The starting design is an antibody Fv modelled against ribonuclease P protein component 2 from the DPANN group. Its VH loops lie across a largely helical patch, with VL at the edge.

Target: MKIKPMLPSLKEKKRYISFEIVSKEKFSADETAEAVNSSVLELLGTLETGKAGILFLKDKFQNNAGVVKTGHRYVDKVRTALALIKNIDNRDVVFRTRIVSGTLKKAINKFNEIKRTER

Starting design: VH: QVQLVQSGPEVKKPGASVKVSCKASGYTSNVDPISWVRQAPGQGLEWLGWIFLNRGTTNYAQKFQGRVTMTTDTSTSTASMELRSLRSDDTAVYYCARTIPYLGGPGPGGIKWYSAPWGQGTLVTVSS VL: DIQMTQSPVSLSASVGDRVTITCRASQSIGNGLNWYQQKPGRAPKLLIYYASNLQTGGPSRFSGRGSETEFSLTISSLQPEDFATYYCQQGIGDSSTFGQGTKLEIK

In silico complex, binder last:
């Protein structure tokens, strides 16, 4: 029998940050990912960014709404980095966090509910 | 499509300073860092550092700390690099380059990046 | 700093040849290795990013491979426009270094 090196409760927990971009413009997944990645790297620096394990989920980005995955200890820092994005290619934006969830499914479901009610 | 256009060539004497500018147009994001790289005649490439256009945060290569200052003007999408106390071995073509970070890749840290596109280069000649 | 060592420093080859250039890192860089092509009087141009990804619009005769400390760039059938200097670059963390370059010349 092999002894596992670490208990599951000692591993870094993941969180999913569901966000929307408030703007007159529609943005692509690619340009949004670049803006998010660069703002996080600028705010946290390389060491803290590496610990945070940031991942922008491009395949979940649609209609100016999306999801970023991060380590649970970095949620507030990542949300701050999103809020610091003031424009993408000289087009004004406001990033707004909708929900923070421990599962992707919950983050996606709130994403879809928000889209349906914004008429 | 992104283009980076740099200021024209400079001729300087030892001990002077030089400021090279790099204007971005067609940029899809104003938050990507701009790297500065130089190439002495007949030599390879040497990275000087980068600056983020969004908030002006800098990171300088150790060799240039204390001699280089990078700045931004977000209203014109322009990054600038100033090199002080010039010496003859600072004669080089200075390039700016858009730098694209990727976060969350495989391996420890998961931070990597590449540079594209590059500006056309600015020749700085330092001579008596 | 992470040292990047290219081999060979220069290489003579003929149109149609298969050419391989290598790059060694002094410590592991994962796949954070990029290849640039530079023609005389021109700026470097990104060719391969993250060891093996060909830049959009790049010729398919170029391929990259490797990880950790050992990397290579291969040109499967050399064309006249491929005669240039090639640089590898480590692009991880908060610093960067380039290999010394490999000049590819017509034989």
């Amino acid at each position: 029998m092999k002894i596992k090196p670490m208990l599951p409760s000692l591993k870094e927990k993941k969180r999913y940050i569901s966000f929307e971009i408030v703007s007159k413009e529609k943005f692509s997944a690619d340009e949004t990912a670049e803006a998010v990645n660069s703002s996080v790297l600028e705010l946290l620096g390389t060491l803290e960014t590496g610990k945070a394990g940031i991942l922008f989920l491009k395949d979940k980005f649609q209609n100016n709404a999306g999801v970023v995955k991060t380590g649970h200890r970095y949620v507030d820092k990542v949300r701050t980095a999103l809020a610091l994005i003031k424009n993408i290619d000289n087009r004004d934006v406001v990033f707004r966090t909708r929900i923070v969830s421990g599962t992707l499914k919950k983050a996606i479901n709130k994403f879809n509910e928000i889209k349906r009610t914004e008429r | 499509q992104v283009q980076l256009v740099q200021s024209g060539p400079e001729v300087k004497k030892p001990g002077a300073s030089v400021k090279v500018s790099c204007k971005a147009s067609g940029y899809t994001s104003n938050v990507d860092p701009i790297s500065w790289v130089r190439q002495a005649p007949g030599q390879g490439l040497e990275w000087l550092g980068w600056i983020f256009l969004n908030r002006g945060t800098t990171n300088y290569a150790q060799k240039f700390q204390g001699r280089v200052t990078m700045t931004t003007d977000t209203s014109t999408s322009t990054a600038s690099m100033e090199l002080r106390s010039l010496r003859s071995d600072d004669t080089a073509v200075y390039y700016c380059a858009r730098t694209i970070p990727y976060l969350g890749g495989p391996g420890p840290g998961g931070i990597k990046w590449y540079s594209a596109p590059w500006g056309q280069g600015t020749l700085v000649t330092v001579s008596s | 700093d992470i040292q990047m060592t290219q081999s060979p420093v220069s290489l003579s080859a003929s149109v149609g040849d298969r050419v391989t250039i290598t790059c060694r890192a002094s410590q592991s860089i994962g796949n954070g290795l990029n290849w640039y092509q530079q023609k005389p009087g021109r700026a470097p141009k990104l060719l391969i990013y993250y060891a093996s990804n060909l830049q959009t619009g790049g010729p398919s005769r170029f391929s990259g491979r490797g990880s950790e400390t050992e990397f290579s760039l291969t040109i499967s059938s050399l064309q006249p426009e491929d005669f240039a200097t090639y640089y590898c670059q480590q692009g991880i963390g908060d610093s960067s270094t380039f290999g010394q370059g490999t000049k590819l010349e017509i034989k």

Numbering runs sequentially along each chain. Binder residues are marked VH or VL, and unmarked residues are the target's. VH Trp50, VH Phe52 and VH Ile111 gather around Leu41, while VH Arg55 and VH Arg98 form salt bridges with Glu42 and Glu34, respectively.

All structures, and all verdicts on whether binding rises, falls or holds, are computed rather than measured. Each variant is built on and compared with the reference, the best design so far.

## Variant 1

Problem: VH Thr28 grazes Glu34, Ile88 and Asp89. What does valine in its place do to affinity?

Solution: Nothing meaningful; predicted affinity holds steady, and the reference stays. Valine only brushes Asp89, suggesting that threonine's hydroxyl contributes little here.

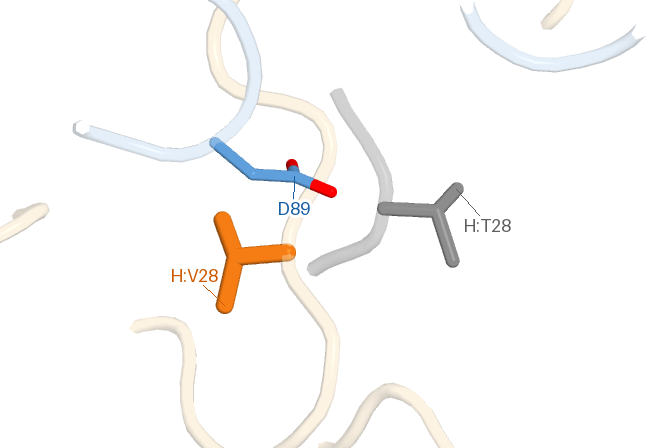
Valine (orange) in place of VH Thr28 (gray, overlaid on the new pose), near the target's Asp89 (blue). Dashes in these pictures mark polar contacts in a single prediction; the text follows the consensus of the predictions, so the two can differ.

## Variant 2

Problem: VH Val31 rests against Ala35 and Ser38, and VH Phe52 against Ser38, Leu41 and Glu42. In what direction, if any, would leucine and serine in their respective places move binding?

Solution: Sharply downward, by prediction, so neither is kept. No reliable pose emerges. Losing the aromatic ring is a plausible cause, though the substitutions are not tested separately.

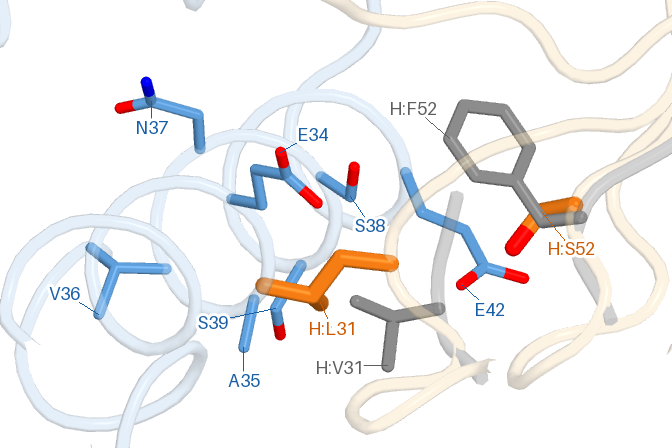
Leucine in place of VH Val31 and serine in place of VH Phe52, overlaid on the earlier pose near Ala35, Ser38 and Glu42.

## Variant 3

Problem: Is the binder improved by lysine in place of VH Val31, which contacts Ala35 and Ser38?

Solution: It appears not; predicted binding is about the same, and the reference stays. Lysine forms a salt bridge with Glu34 while VH Arg98 loses its own, so gain and loss may cancel.

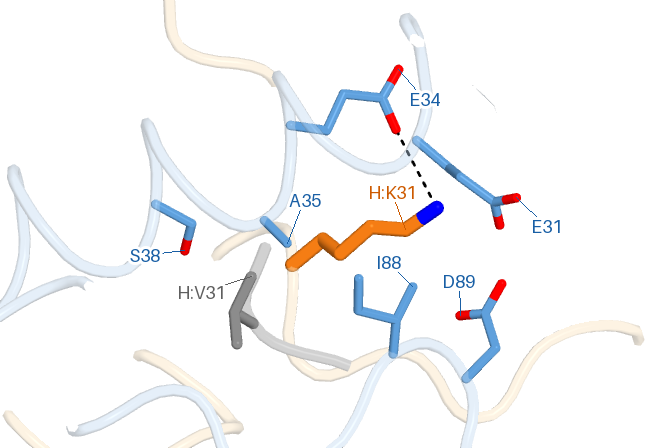
Lysine in place of VH Val31, with Glu34, Ala35 and Ser38.

## Variant 4

Problem: VH Pro101 lies against Ser38 and Leu41, and VH Leu103 among Asn37, Val40, Thr49 and Ile54. What do serine and threonine in their respective places do to affinity?

Solution: Nothing meaningful in the prediction; the reference stands. Serine grazes Leu41 and threonine makes no lasting contact. Gains elsewhere, including VH Trp50 against Thr46, may compensate.

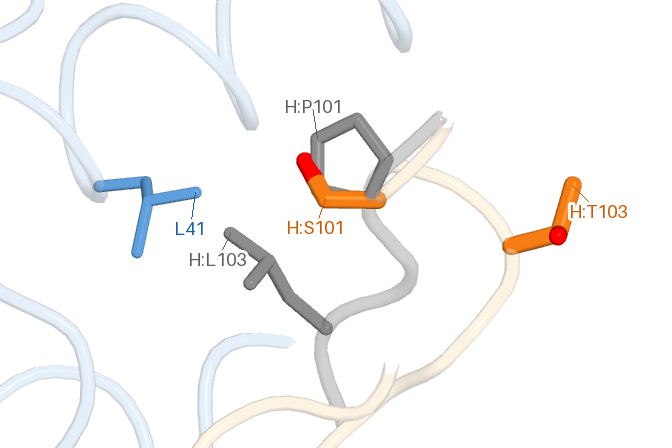
Serine in place of VH Pro101 and threonine in place of VH Leu103 near Leu41, with the old binder overlaid on the new pose.

## Variant 5

Problem: VH Thr57 touches and hydrogen-bonds to Glu42, and VH Gly109 skims Gly50. Which way, if any, would asparagine and alanine in their respective places move binding?

Solution: Neither way; computed binding stays put, as does the reference. Asparagine hydrogen-bonds to the Glu42 backbone, and alanine has no stable contact. Preserving the hold on Glu42 may explain the tie.

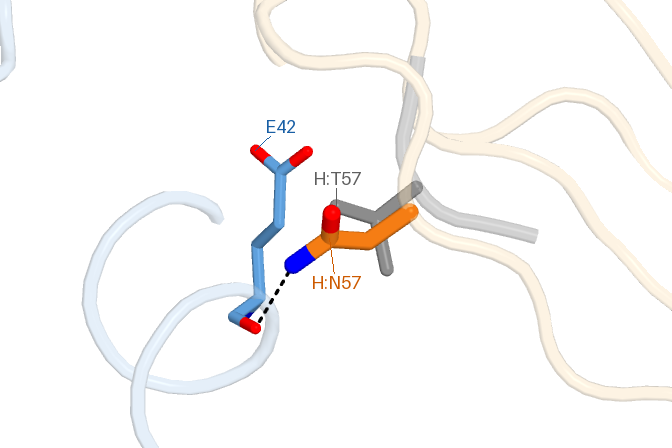
Asparagine in place of VH Thr57, with Glu42.

## Variant 6

Problem: Is the binder improved by aspartate in place of VH Thr28, leucine in place of VH Thr57 and alanine in place of VH Pro101? The first grazes Glu34, Ile88 and Asp89, the second bonds to Glu42, and the third contacts Ser38 and Leu41 before substitution.

Solution: It appears not; predicted binding worsens greatly, and none is kept. Without a trustworthy pose, contacts cannot explain why. Aspartate might repel its acidic neighbours, and leucine's side chain cannot hydrogen-bond.

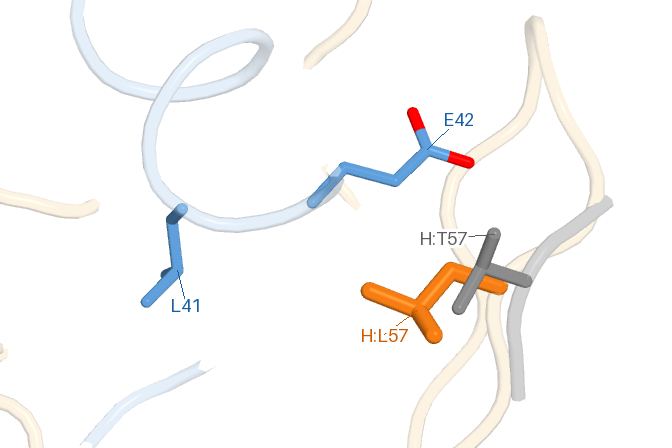
Leucine in place of VH Thr57, overlaid on the earlier pose beside Leu41 and Glu42.

## Variant 7

Problem: VH Val31 contacts Ala35 and Ser38, VH Thr57 holds Glu42, and VH Leu103 sits among Asn37, Val40, Thr49 and Ile54. What do tryptophan, lysine and histidine in their respective places do to affinity?

Solution: Predicted affinity holds steady, and the reference remains. The pose shifts: tryptophan reaches Ile85 and Ile88, lysine stays against Glu42, and histidine meets Asn37 and Leu41. Tryptophan's broader packing may offset the lost leucine contacts.

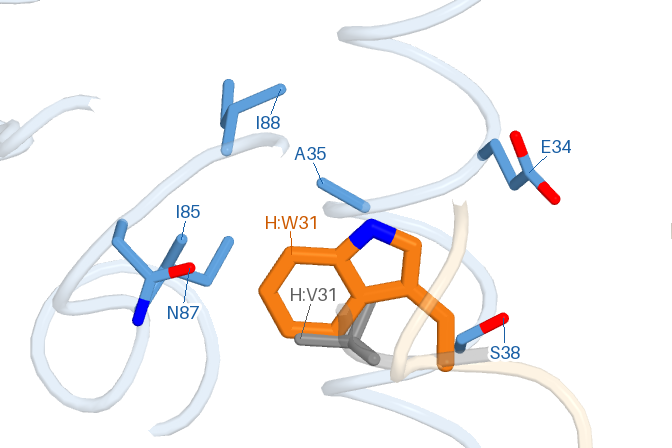
Tryptophan in place of VH Val31, with Glu34, Ala35, Ser38, Ile85 and Ile88.

## Variant 8

Problem: VH Asp32 hydrogen-bonds to Ser38 near Glu34, VH Gly104 shares a backbone hydrogen bond with Ile54, and VL Ser95 has no lasting contact. In what direction, if any, would arginine, aspartate and threonine in their respective places move binding?

Solution: Upward, by prediction, and this becomes the reference. Arginine forms salt bridges with Glu34 and Asp89, although VH Arg98 loses its bridge. Aspartate only grazes Ile54 and Leu55, and threonine finds no steady partner. Turning repulsion into attraction probably helps, but no variant isolates it.

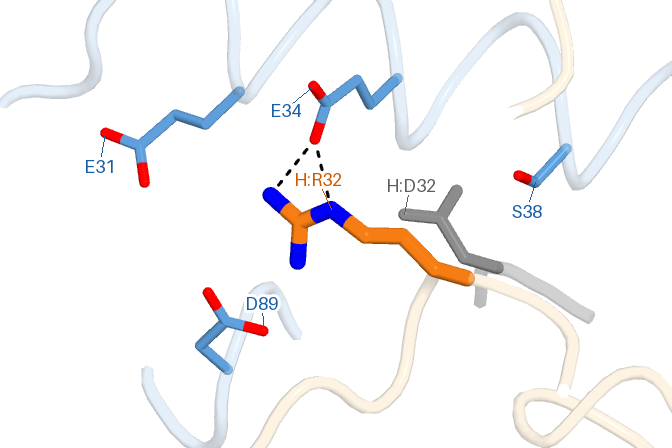
Arginine in place of VH Asp32, with Glu31, Glu34, Ser38 and Asp89.

## Variant 9

Problem: VH Ser29 brushes Asp89, VH Gly56 skims Glu42, and VH Ile111 nestles against Leu41, Thr46 and Thr49. Is the binder improved by alanine, tryptophan and arginine in their respective places?

Solution: It appears not; modelled binding worsens, and the reference stays. Alanine loses touch, tryptophan's backbone bonds to Glu42, and arginine contacts Thr46 and Gly50. Lost nonpolar packing against Leu41 and Thr49 may contribute.

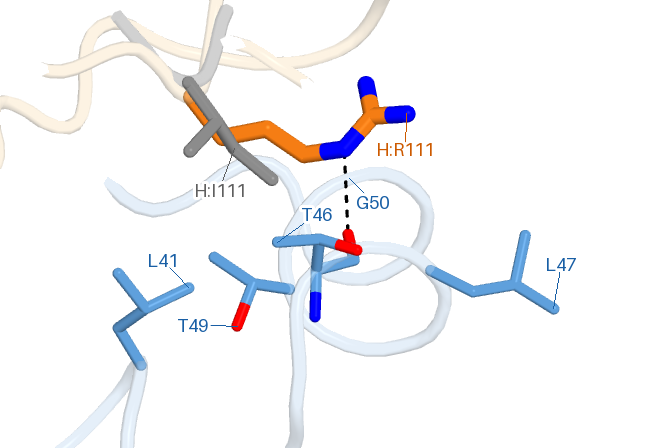
Arginine in place of VH Ile111, with Leu41, Thr46, Thr49 and Gly50.

## Variant 10

Problem: VH Phe52 covers Ser38, Leu41 and Glu42; VH Leu103 contacts Asn37, Val40, Thr49 and Ile54; and VH Gly105 bonds to the Ile54 backbone. What do asparagine, tryptophan and tyrosine in their respective places do to affinity?

Solution: They lower predicted affinity greatly and are dropped. The pose shifts, and both new aromatics find contacts around Ile54, but asparagine retains only Glu42. As in variant 2, losing the phenylalanine is a suspect, though added bulk may also matter.

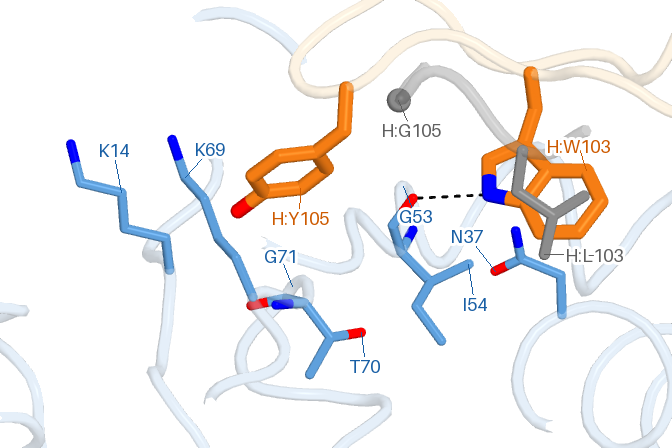
Tryptophan in place of VH Leu103 and tyrosine in place of VH Gly105, with Asn37, Gly53, Ile54 and Lys69.

## Variant 11

Problem: VH Ser29 grazes Asp89, VH Ile111 contacts Leu41, Thr46 and Thr49, and VL Asp94 hydrogen-bonds to Thr46. Which way, if any, would tyrosine, aspartate and leucine in their respective places move binding?

Solution: Downward in the model, leaving the reference unchanged. Tyrosine still grazes Asp89 and leucine stays on Thr46, but aspartate scarcely reaches Thr46. A short, charged side chain probably suits isoleucine's partly nonpolar site poorly.

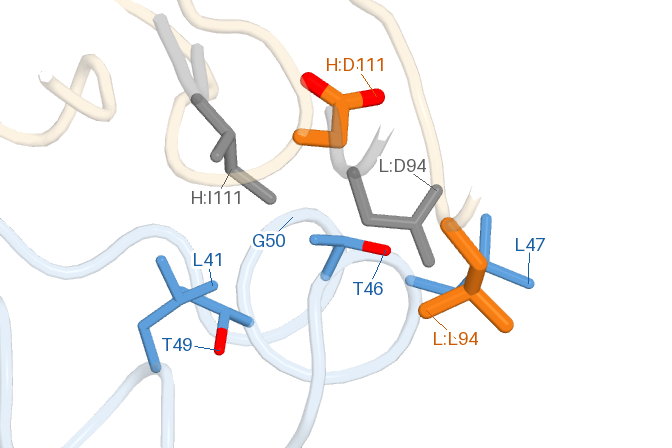
Aspartate in place of VH Ile111 and leucine in place of VL Asp94, with Leu41, Thr46 and Thr49.

## Variant 12

Problem: VH Pro33 brushes Ser38, and VH Trp113 has no stable target contact. Is the binder improved by isoleucine and tyrosine in their respective places?

Solution: It appears so; predicted binding improves greatly, and both enter the reference. Their own contacts hardly explain it: isoleucine skims Ser38 and Leu41, and tyrosine has no steady partner. They may instead reposition neighbours, since VH Arg32 now leans on Ala35 and Ser38, and VH Arg98 regains its bridge to Glu34.

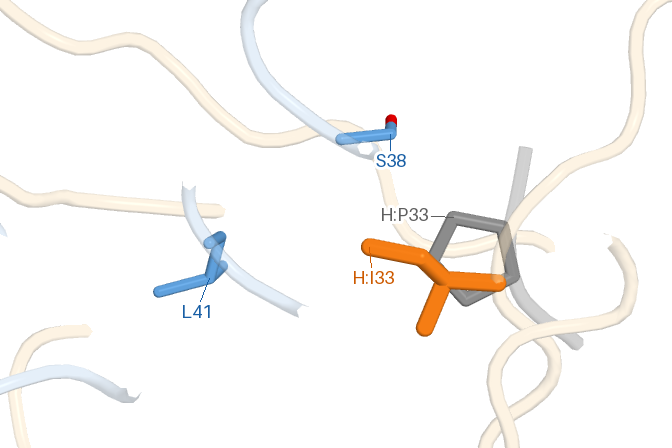
Isoleucine in place of VH Pro33, with Ser38 and Leu41.

## Variant 13

Problem: VH Ser29 lightly touches Asp89 and Asn90, and VH Arg98 pairs with Glu34. What do lysine and asparagine in their respective places do to affinity?

Solution: They lower predicted affinity, so the reference stands. Lysine bridges to Glu31 and rests on Asp89, but asparagine makes no lasting contact, and VH Arg32 stops packing against Glu34. The new bridge apparently cannot repay the losses at Glu34.

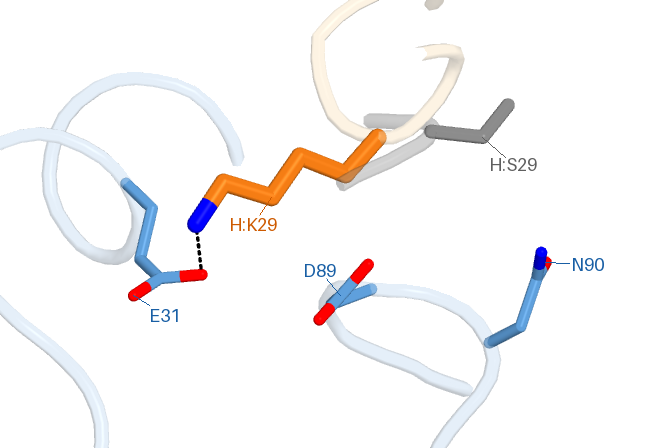
Lysine in place of VH Ser29, with Glu31, Asp89 and Asn90.

## Variant 14

Problem: VH Thr57 hydrogen-bonds to Glu42 through both backbone and side chain. In what direction, if any, would asparagine in its place move binding on its own?

Solution: Upward, by prediction, giving a new reference. Asparagine bonds to the Glu42 backbone, while VH Gly26, VH Tyr27 and VH Thr28 gain contacts with Asn90, suggesting a subtle resettling. The same substitution brings no gain in variant 5, so its value seems to depend on the surrounding sequence.

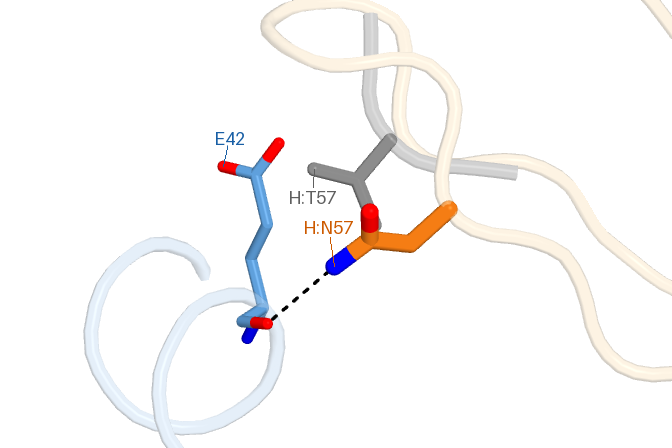
Asparagine in place of VH Thr57, beside Glu42.

## Variant 15

Problem: VH Leu103 sits among Asn37, Val40, Thr49 and Ile54, and VH Asp104 grazes Ile54 and Leu55. Is the binder improved by asparagine and arginine in their respective places?

Solution: It appears not; computed binding worsens, and neither is kept. Asparagine bonds to Asn37 and touches Ile54 but gives up Val40 and Thr49, while arginine remains peripheral. Because variants 4 and 7 tolerate losing this leucine, an accompanying loss of contacts with Asn90 may matter too.

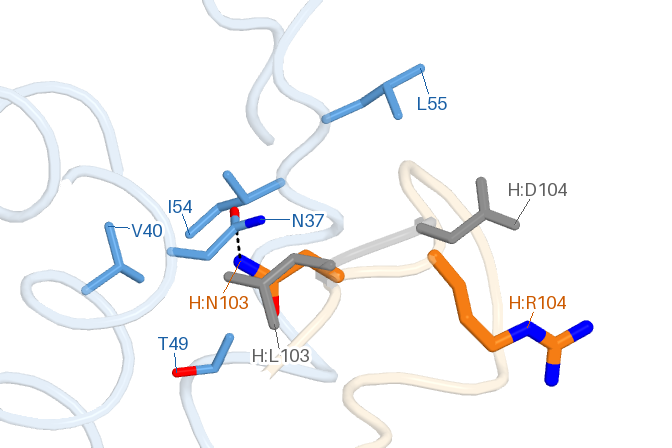
Asparagine in place of VH Leu103 and arginine in place of VH Asp104, with Asn37, Val40, Thr49, Ile54 and Leu55.

## What the target wants

Variant 14 is the best design, predicted to bind far better than the start. It carries VH Arg32, VH Ile33, VH Asn57, VH Asp104, VH Tyr113 and VL Thr95.

Final design: VH: QVQLVQSGPEVKKPGASVKVSCKASGYTSNVRIISWVRQAPGQGLEWLGWIFLNRGNTNYAQKFQGRVTMTTDTSTSTASMELRSLRSDDTAVYYCARTIPYLDGPGPGGIKYYSAPWGQGTLVTVSS VL: DIQMTQSPVSLSASVGDRVTITCRASQSIGNGLNWYQQKPGRAPKLLIYYASNLQTGGPSRFSGRGSETEFSLTISSLQPEDFATYYCQQGIGDTSTFGQGTKLEIK

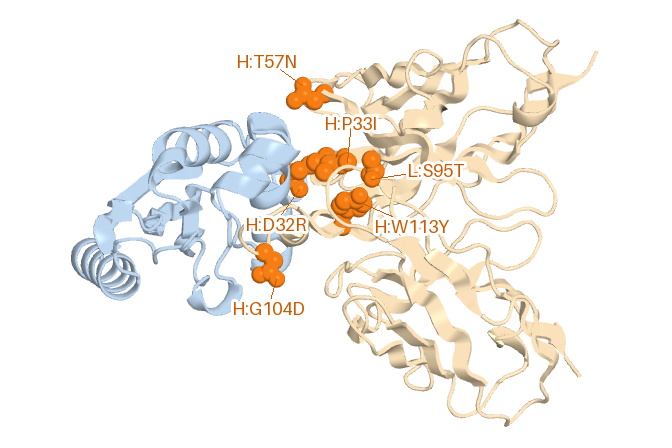
The final complex, with the target pale blue, the binder pale orange and side chains that differ from the start as orange spheres.

The predictions favor a nonpolar centre around Leu41, supplied by aromatic VH Trp50 and VH Phe52 and aliphatic VH Ile111. Near acidic Glu34 they favor positive charge, as in VH Arg32 and VH Arg98. Hydrogen bonds flank this centre: VH Arg55 and VH Asn57 engage Glu42, and small, polar VH Ser29 engages Asp89 and Asn90. VH Leu103 covers Val40 and Ile54 but is sometimes replaceable. VH Ile33 and VH Tyr113 are favored as a pair despite little direct contact.

The predictions argue against small polar residues in place of VH Phe52, charge in place of VH Ile111, and giving up VH Ser29 or VH Arg98. Each warning is an inference, since those substitutions always come with others.